Substitutions in a minibinder against an Ekhidna lipocalin-like protein

The target was a lipocalin-like domain-containing protein from Ekhidna, possibly a single domain of it.

Target sequence: MNKLYQTFLVLLVIGCAAKESPEITGKWYTYAESGDYMELWLGEDKAMSYLSGIDQFLLYDLKRDGKTLDFSLIESRVVDEHNFKLQVNKSSEELFQATFIGDNKVDSLKTYFLINRKTPDIKGSLAENQELMNEMFERLESGSHAGHGH

Starting binder: MTKKYSDDELIEIARELIEEAKAKGVPIRGTFRYIRNSYSRYLIDRSDFRVQEIFAEEVKKFAKKENFNFLNS

Modelled complex:
């Protein structure tokens, strides 16, 4: 096997991964059409959403497939099933815009604004994520980016 | 400082808070926030997962009785 050939294959794989647009990760916020504040946390293979209007978290498995983020519900205190997709239209360091695709009749456009780019370590159950949830409530009590219900 | 309650006591607290919210005109959608805002009154540790589960079950029962879906209008 030619050493140059193997080096070339490794560099191609690394180069392709390094040249892709930054993976959308970290903690983001948006507002519902009602004006309710919402957060979306994007981990490596898990996500959480906070819906201020109902004051609840939902926990998801997250799959990334090109520009599509695919959310499959793991755990919620309010519903037994809730799956959706975000189809990312454009992104920058401070925001991304996506089409929300759920079970409803009409897709909707959403813009998410950056809270923190650091990839959160989201665990597989709501109980295991209690520290992350507490940190959010402390942040919101300090007045940063409080929703309408504040 | 926090106070520990039995499961039965937590169920009754949840039911009282649900009725209190209802009497004050809080929409069903806002019931979870109303309850969390009452934690300090009951000296409840907001990180107590058992309390959260019991309160959520009572709110879920209330919502089902009212034919309310938290994620769909």
């Amino acid at each position: 096997m030619n050493k140059l050939y193997q080096t070339f294959l490794v560099l191609l794989v690394i180069g392709c991964a390094a040249k892709e647009s930054p993976e959308i990760t970290g903690k983001w916020y948006t507002y519902a059409e009602s004006g309710d504040y919402m957060e979306l946390w994007l981990g490596e293979d898990k996500a959480m959403s906070y819906l201020s209007g109902i004051d609840q978290f939902l926990l998801y498995d997250l799959k990334r497939d090109g520009k599509t983020l695919d959310f499959s519900l793991i755990e919620s205190r309010v519903v037994d099933e809730h799956n959706f997709k975000l189809q990312v239209n454009k992104s920058s360091e401070e925001l991304f815009q996506a089409t929300f695709i759920g079970d409803n009749k009409v897709d909707s456009l959403k813009t998410y604004f950056l809270i923190n780019r650091k990839t959160p370590d989201i665990k597989g159950s709501l109980a295991e994520n209690q520290e992350l949830m507490n940190e959010m409530f402390e942040r919101l009590e300090s007045g940063s980016h409080a929703g309408h219900g504040h | 400082m926090t106070k520990k309650y039995s499961d039965d006591e937590l169920i009754e607290i949840a039911r009282e808070l649900i009725e209190e919210a209802k009497a004050k005109g809080v929409p069903i959608r806002g019931t979870f926030r109303y309850i969390r805002n009452s934690y300090s009154r009951y000296l409840i540790d907001r990180s107590d997962f058992r309390v959260q589960e019991i309160f959520a079950e009572e709110v879920k029962k209330f919502a089902k009785k009212e034919n309310f879906n938290f994620l769909n209008s």

All structures and changes in binding described here were computed predictions, with none measured experimentally.

The first mutant was L43R+S47K+N67G, all in binder loops. Ser47 had grazed the target's Gln130 and Asn134, while Leu43 and Asn67 had no stable contact. Predicted binding was about the same, and the starting design remained the current lead. Lys47 lay against target Asn134 and formed a salt bridge with Glu138, but the bridge from binder Arg29 to target Asp36 was among the contacts lost. Gains and losses may have cancelled.

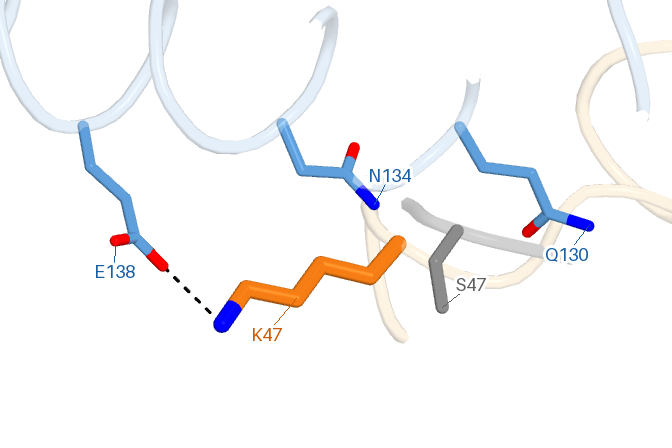
S47K beside target Gln130, Asn134 and Glu138, with the old side chain gray, the new one orange and target residues blue. These views use one predicted model apiece and draw its polar contacts as dashes; the description keeps to bonds found in a majority of the models.

L71Y replaced a loop leucine that rested against the target's Val79 and His82. Predicted affinity fell. No reliable pose emerged, so contacts could not explain the loss, although the larger, stiffer ring may have fitted poorly in the leucine's place.

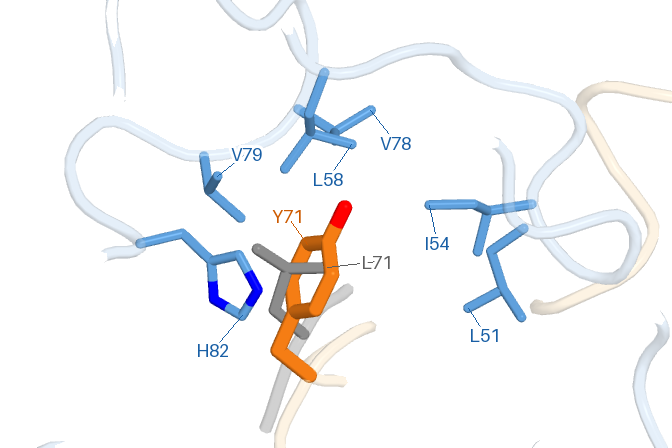
L71Y with target residues including Val79 and His82.

F49L+F70L+L71R changed two patches. In the binder's third helix, Phe49 had touched target Leu126 and Ala127, while in the terminal loop Phe70 lay on target Ile54 and Val78, and Leu71 on Val79 and His82. The mutant scored far below the current lead and could not be placed with confidence. Shrinking two aromatic residues and adding a charge plausibly cost hydrophobic contact, though the effects could not be separated.

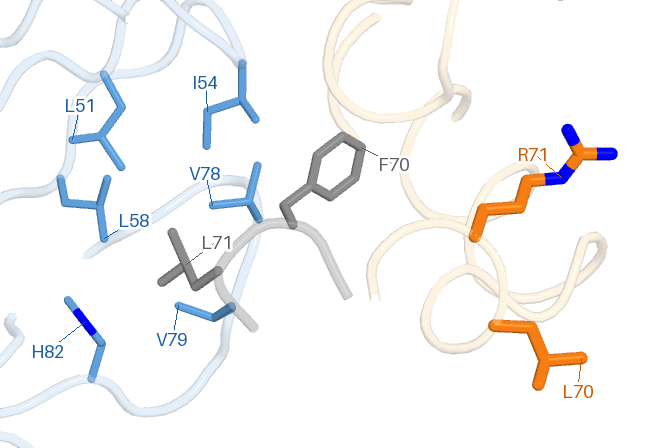
F70L+L71R laid onto the earlier pose, near target Ile54, Val78, Val79 and His82.

N69F+F70R+L71I altered the same two hydrophobic loop residues along with Asn69, which only brushed target Val79. Predicted binding was much weaker, with no dependable pose. One likely cause was the arginine at position 70, whose charge would be poorly accommodated against the target's nonpolar Ile54 and Val78.

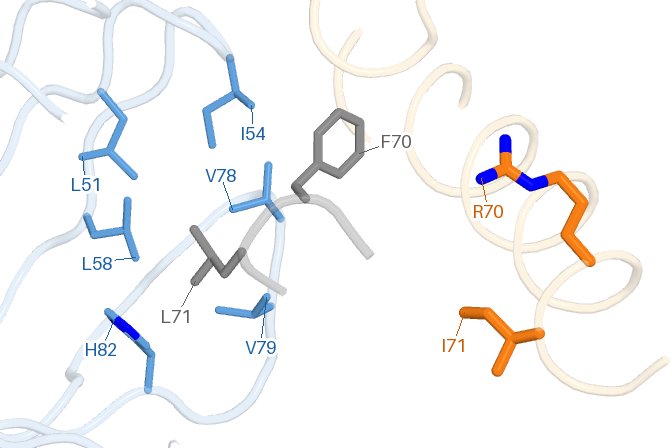
F70R+L71I overlaid on the earlier pose, with target Ile54, Val78, Val79 and His82.

In Q52F+F70L+L71Q, that loop pair changed together with Gln52, a third-helix residue that hydrogen-bonded to target Arg77 and Gln130. Predicted affinity fell sharply, and the binding geometry was uncertain. A phenylalanine side chain could not have supplied those hydrogen bonds, and the loop lost nonpolar surface, so either site could have contributed.

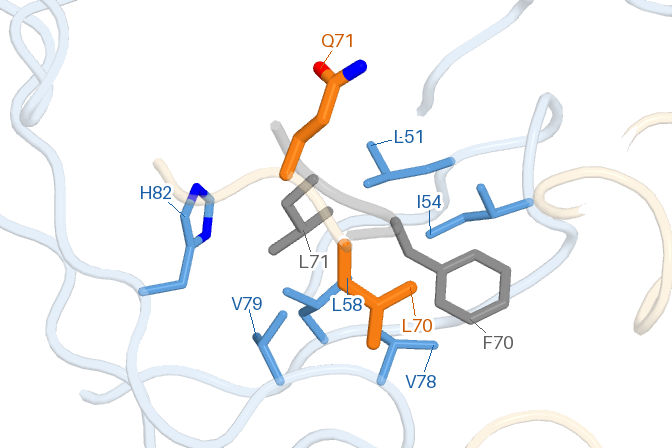
F70L+L71Q on the earlier pose, beside target Ile54, Val78, Val79 and His82.

Q52N kept the amide that reached target Arg77 and Gln130 but shortened its side chain by one carbon. This mutant scored below the current lead. There was no trustworthy pose to inspect, but asparagine may have been too short to maintain the hydrogen bonds.

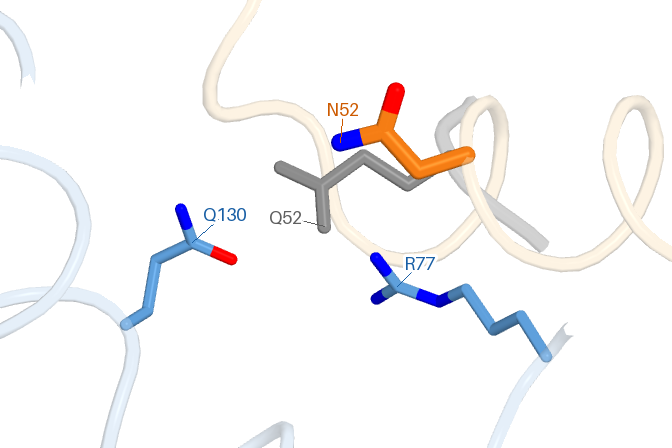
Q52N with target Arg77 and Gln130.

R36Y replaced an arginine in the binder's second helix that formed a salt bridge with target Asp55 and lay against Phe137. Predicted binding was far weaker, and the binder found no convincing placement. Arginine can pair with a carboxylate while also packing against an aromatic ring. Tyrosine lacks the charge, which suggested that the salt bridge was important.

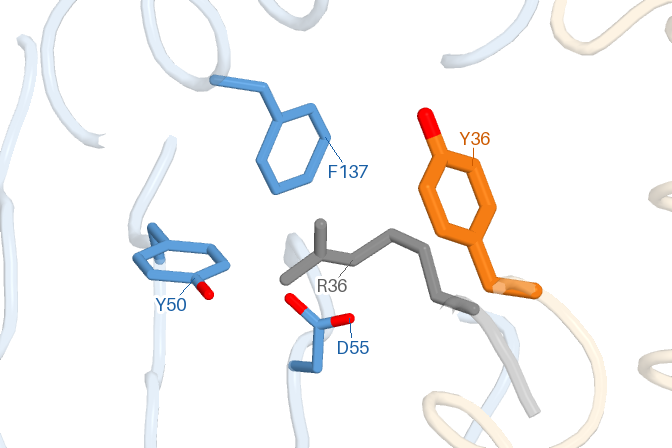
R36Y with target Tyr50, Asp55 and Phe137.

S47K was next made alone, at the loop serine that lightly touched target Gln130 and Asn134. Predicted affinity rose, and the mutant became the current lead. Lys47 again met target Asn134 and bridged to Glu138, its length and charge apparently suiting that acidic helix. Binder Phe49 gained contact with target Arg77, Gln130 and Met133, while binder Gln52 lost its hydrogen bond to Gln130. Unlike in the first mutant, the binder's Arg29 kept its salt bridge, and the comparison suggested that L43R, N67G or both had masked the benefit.

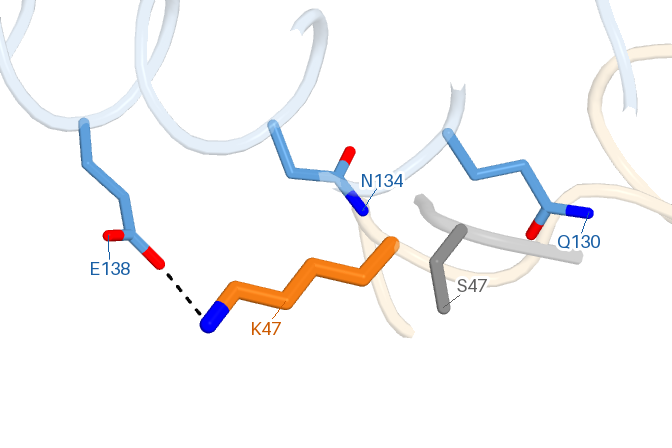
S47K with target Gln130, Asn134 and Glu138.

With Lys47 carried forward, the next mutant was R33H+Q52L+N69G. Arg33, in the second helix, had hydrogen-bonded to the backbone of target Ser52, whereas the binder's own Gln52 and Asn69 made only glancing contacts. It scored far below the current lead and gave no reliable pose. Loss of the arginine's hydrogen bond was one possible reason, as was a loop loosened by glycine.

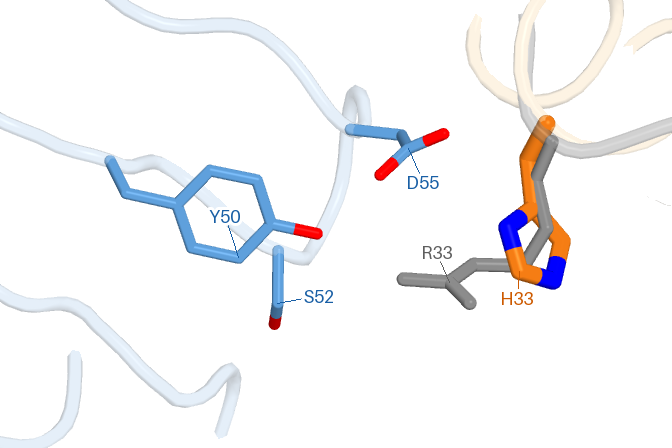
R33H laid onto the earlier pose, near target Tyr50, Ser52 and Asp55.

R29A+R46P+K60R changed three salt-bridging residues. Binder Arg29 in the second helix had paired with target Asp36, loop residue Arg46 with target Glu141, and Lys60 in the third helix with target Asp80. Predicted affinity hardly moved, and the substitutions were not kept. Ala29 just skimmed target Gly53 and Ile54, Pro46 made no lasting contact, and Arg60 lay on target Arg77 and hydrogen-bonded to its backbone. Either those bridges contributed little or the new contact compensated for them.

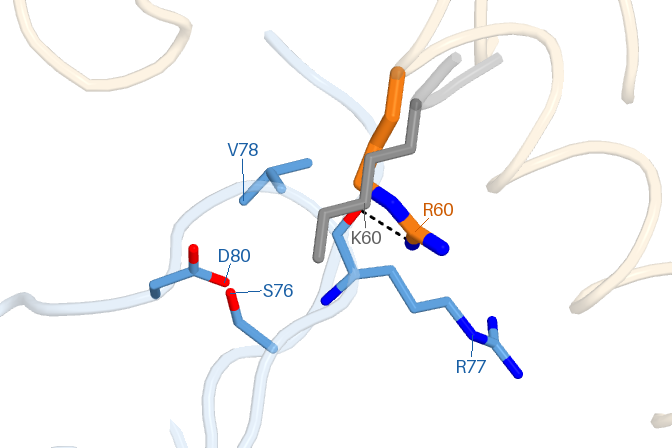
K60R with target Ser76, Arg77, Val78 and Asp80.

D48S+F49H+S73A combined two loop positions lacking steady contacts with Phe49, whose ring lay among target Arg77, Leu126, Ala127, Gln130 and Met133. Predicted binding was stronger, and all three substitutions passed into the current lead. His49 still packed against target Leu126, Ala127 and Gln130 and added hydrogen bonds to Arg77 and Gln130. Binder Gln52 also regained its bond to Gln130. A polar ring plausibly suited this partly polar patch, but removing Asp48's negative charge near an acidic target might also have helped.

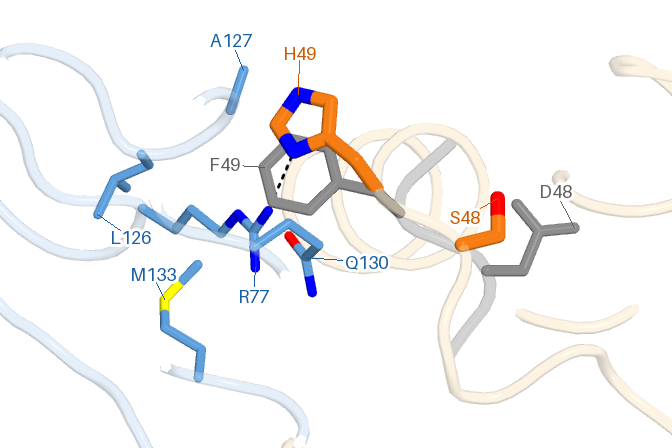
D48S+F49H with target Arg77, Leu126, Ala127, Gln130 and Met133.

R29Y+R36L+R46V removed three binder arginines, which had bridged respectively to target Asp36, to both Asp55 and Glu141, and to Glu141. A large fall in predicted affinity followed, with the pose left unresolved. Since Arg29 and Arg46 had been replaced earlier without net cost, Arg36 was the likeliest source, perhaps compounded by the overall loss of positive charge.

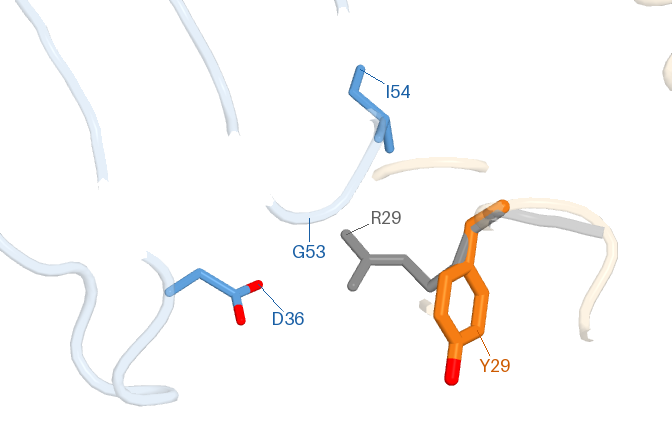
R29Y overlaid on the earlier pose, with target Asp36, Gly53 and Ile54.

R33I+R36Q+K60L involved the same Arg36, together with Arg33, which contacted target Ser52 and Asp55, and Lys60, now resting on target Arg77. The mutant scored far below the current lead. No placement was dependable, but the result fitted the idea that a neutral side chain at position 36, even a polar one, could not replace the charge facing target Asp55. The other two substitutions may have added to the loss.

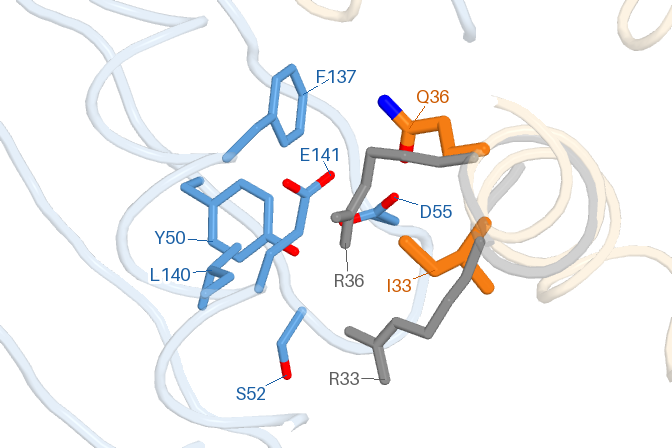
R33I+R36Q on the earlier pose, near target Ser52, Asp55, Phe137 and Glu141.

In I35Y+Q52N+L71S, Ile35 of the second helix had no steady partner, Gln52 had hydrogen-bonded to target Arg77, Gln130 and Asn134, and Leu71 had touched target Val79 and His82. Predicted affinity rose, making this the current lead. Ser71 hydrogen-bonded to the backbone of target Asp80 and Glu81, while Asn52 made only slight contact and Tyr35 none that persisted. A small hydroxyl side chain may have matched this target loop better than a bulky one. Because Q52N alone had been unfavorable earlier, L71S was a plausible source of the gain, though it was never isolated.

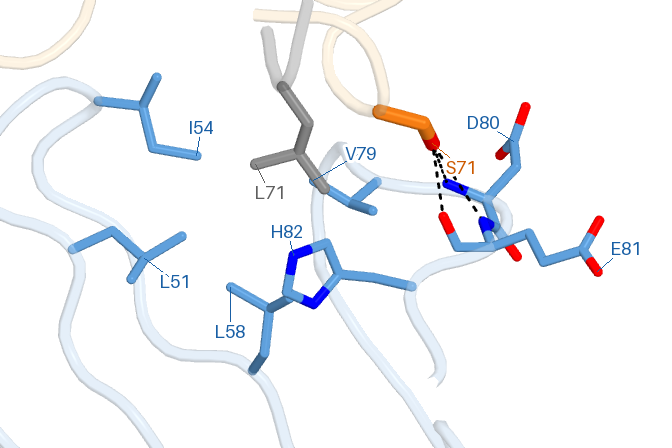
L71S with target residues including Val79, Asp80, Glu81 and His82.

R36F+K60L+F70Y followed. Binder Arg36 still engaged target Asp55 and Phe137, Lys60 touched target Val78, and Phe70 covered target Ile54 and Val78. Predicted binding was much weaker, and no credible pose was found. The missing Asp55 salt bridge could have been enough, although a tyrosine hydroxyl against a nonpolar patch may also have been costly.

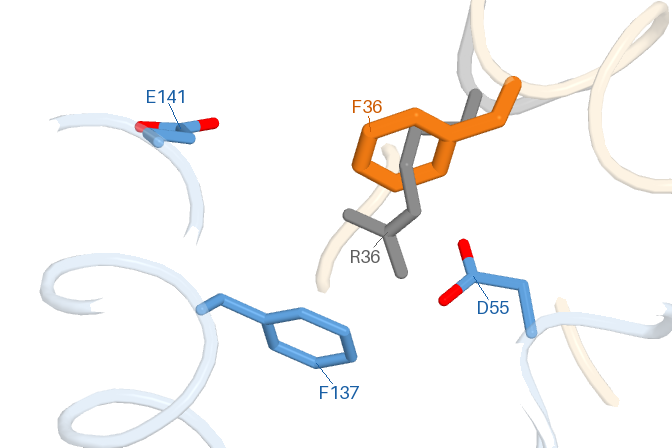
R36F with target Asp55, Phe137 and Glu141.

T31L+R46K+N72K exchanged the loop arginine paired with target Glu141, along with second-helix Thr31 and loop Asn72, neither in steady contact. It scored above the current lead and took its place. Lys46 preserved the salt bridge, and Leu31 and Lys72 gained no stable partners, so the contacts did not explain the improvement. Leucine's greater helix propensity or the extra positive charge might have contributed.

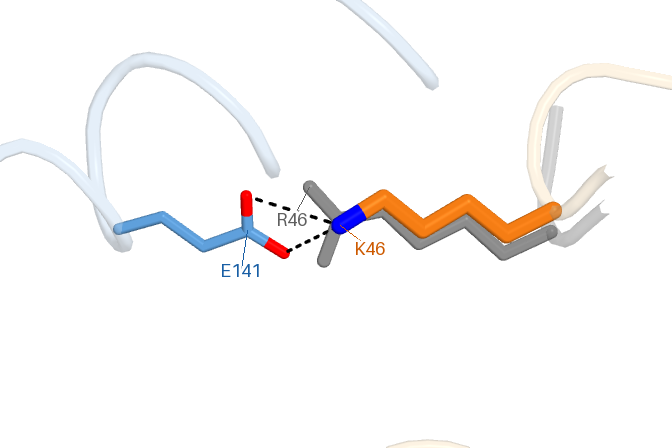
R46K with target Glu141.

K46R+K47N+H49F restored two original residues and put asparagine at position 47. Lys46 had paired with target Glu141, Lys47 had engaged target Asn134 and Glu138, and His49 had hydrogen-bonded to target Arg77. Predicted affinity fell steeply. Arg46 kept the Glu141 bridge, but Asn47 merely packed against Asn134, and Phe49 lay on target Leu126 and Ala127 without the hydrogen bond. The polar contacts lost at positions 47 and 49 were the probable cause, in line with the earlier gains there.

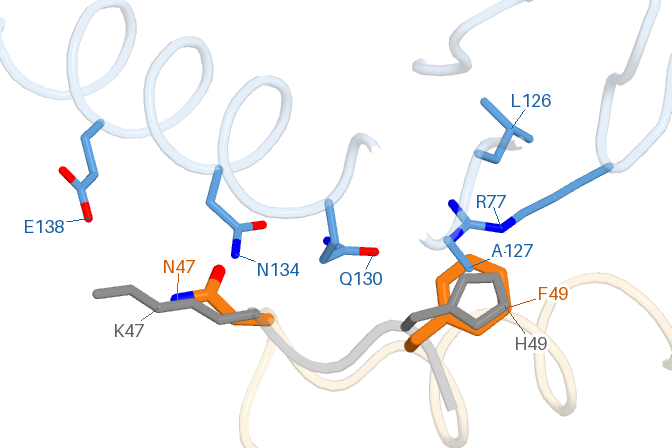
K47N+H49F with target Arg77, Leu126, Ala127, Gln130, Asn134 and Glu138.

The best design overall therefore carried T31L+I35Y+R46K+S47K+D48S+F49H+Q52N+L71S+N72K+S73A. Its predicted binding was far stronger than that of the starting design, and its interface was modelled with confidence.

Final binder: MTKKYSDDELIEIARELIEEAKAKGVPIRGLFRYYRNSYSRYLIDKKSHRVNEIFAEEVKKFAKKENFNFSKA

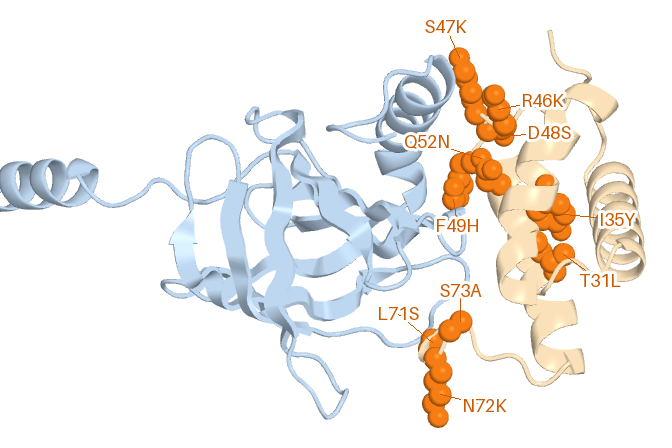
The whole final complex, with the target pale blue, the binder pale orange and side chains that differ from the start as orange spheres.

Taken together, the predictions favored long, positively charged side chains facing the target's acidic residues. The clearest cases were binder Arg36 against target Asp55 and Phe137, and binder Lys47 against target Asn134 and Glu138, each supported by a single substitution. Binder Arg29 and Lys46 added bridges to target Asp36 and Glu141, but those positions appeared more tolerant.

The predictions also favored phenylalanine at binder position 70, over target Ile54 and Val78, although it was only ever replaced alongside other residues. The stronger-scoring designs had a hydrogen-bonding ring at position 49, toward target Arg77, and a small hydroxyl side chain at position 71, toward the backbone of target Asp80 and Glu81. Binder Phe32, on target Gln56 and Val78, and binder Ala56, on target Arg77, supplied packing that was never varied. Binder Glu53 sat near target Glu75, a possible repulsion that also went untested.

The predictions argued against neutralizing binder Arg36, replacing Phe70, putting tyrosine at position 71, or giving up the polar contacts at positions 47 and 49 together. Both mutants that replaced binder Arg33 also scored far below the current lead, though its own share in those losses remained uncertain.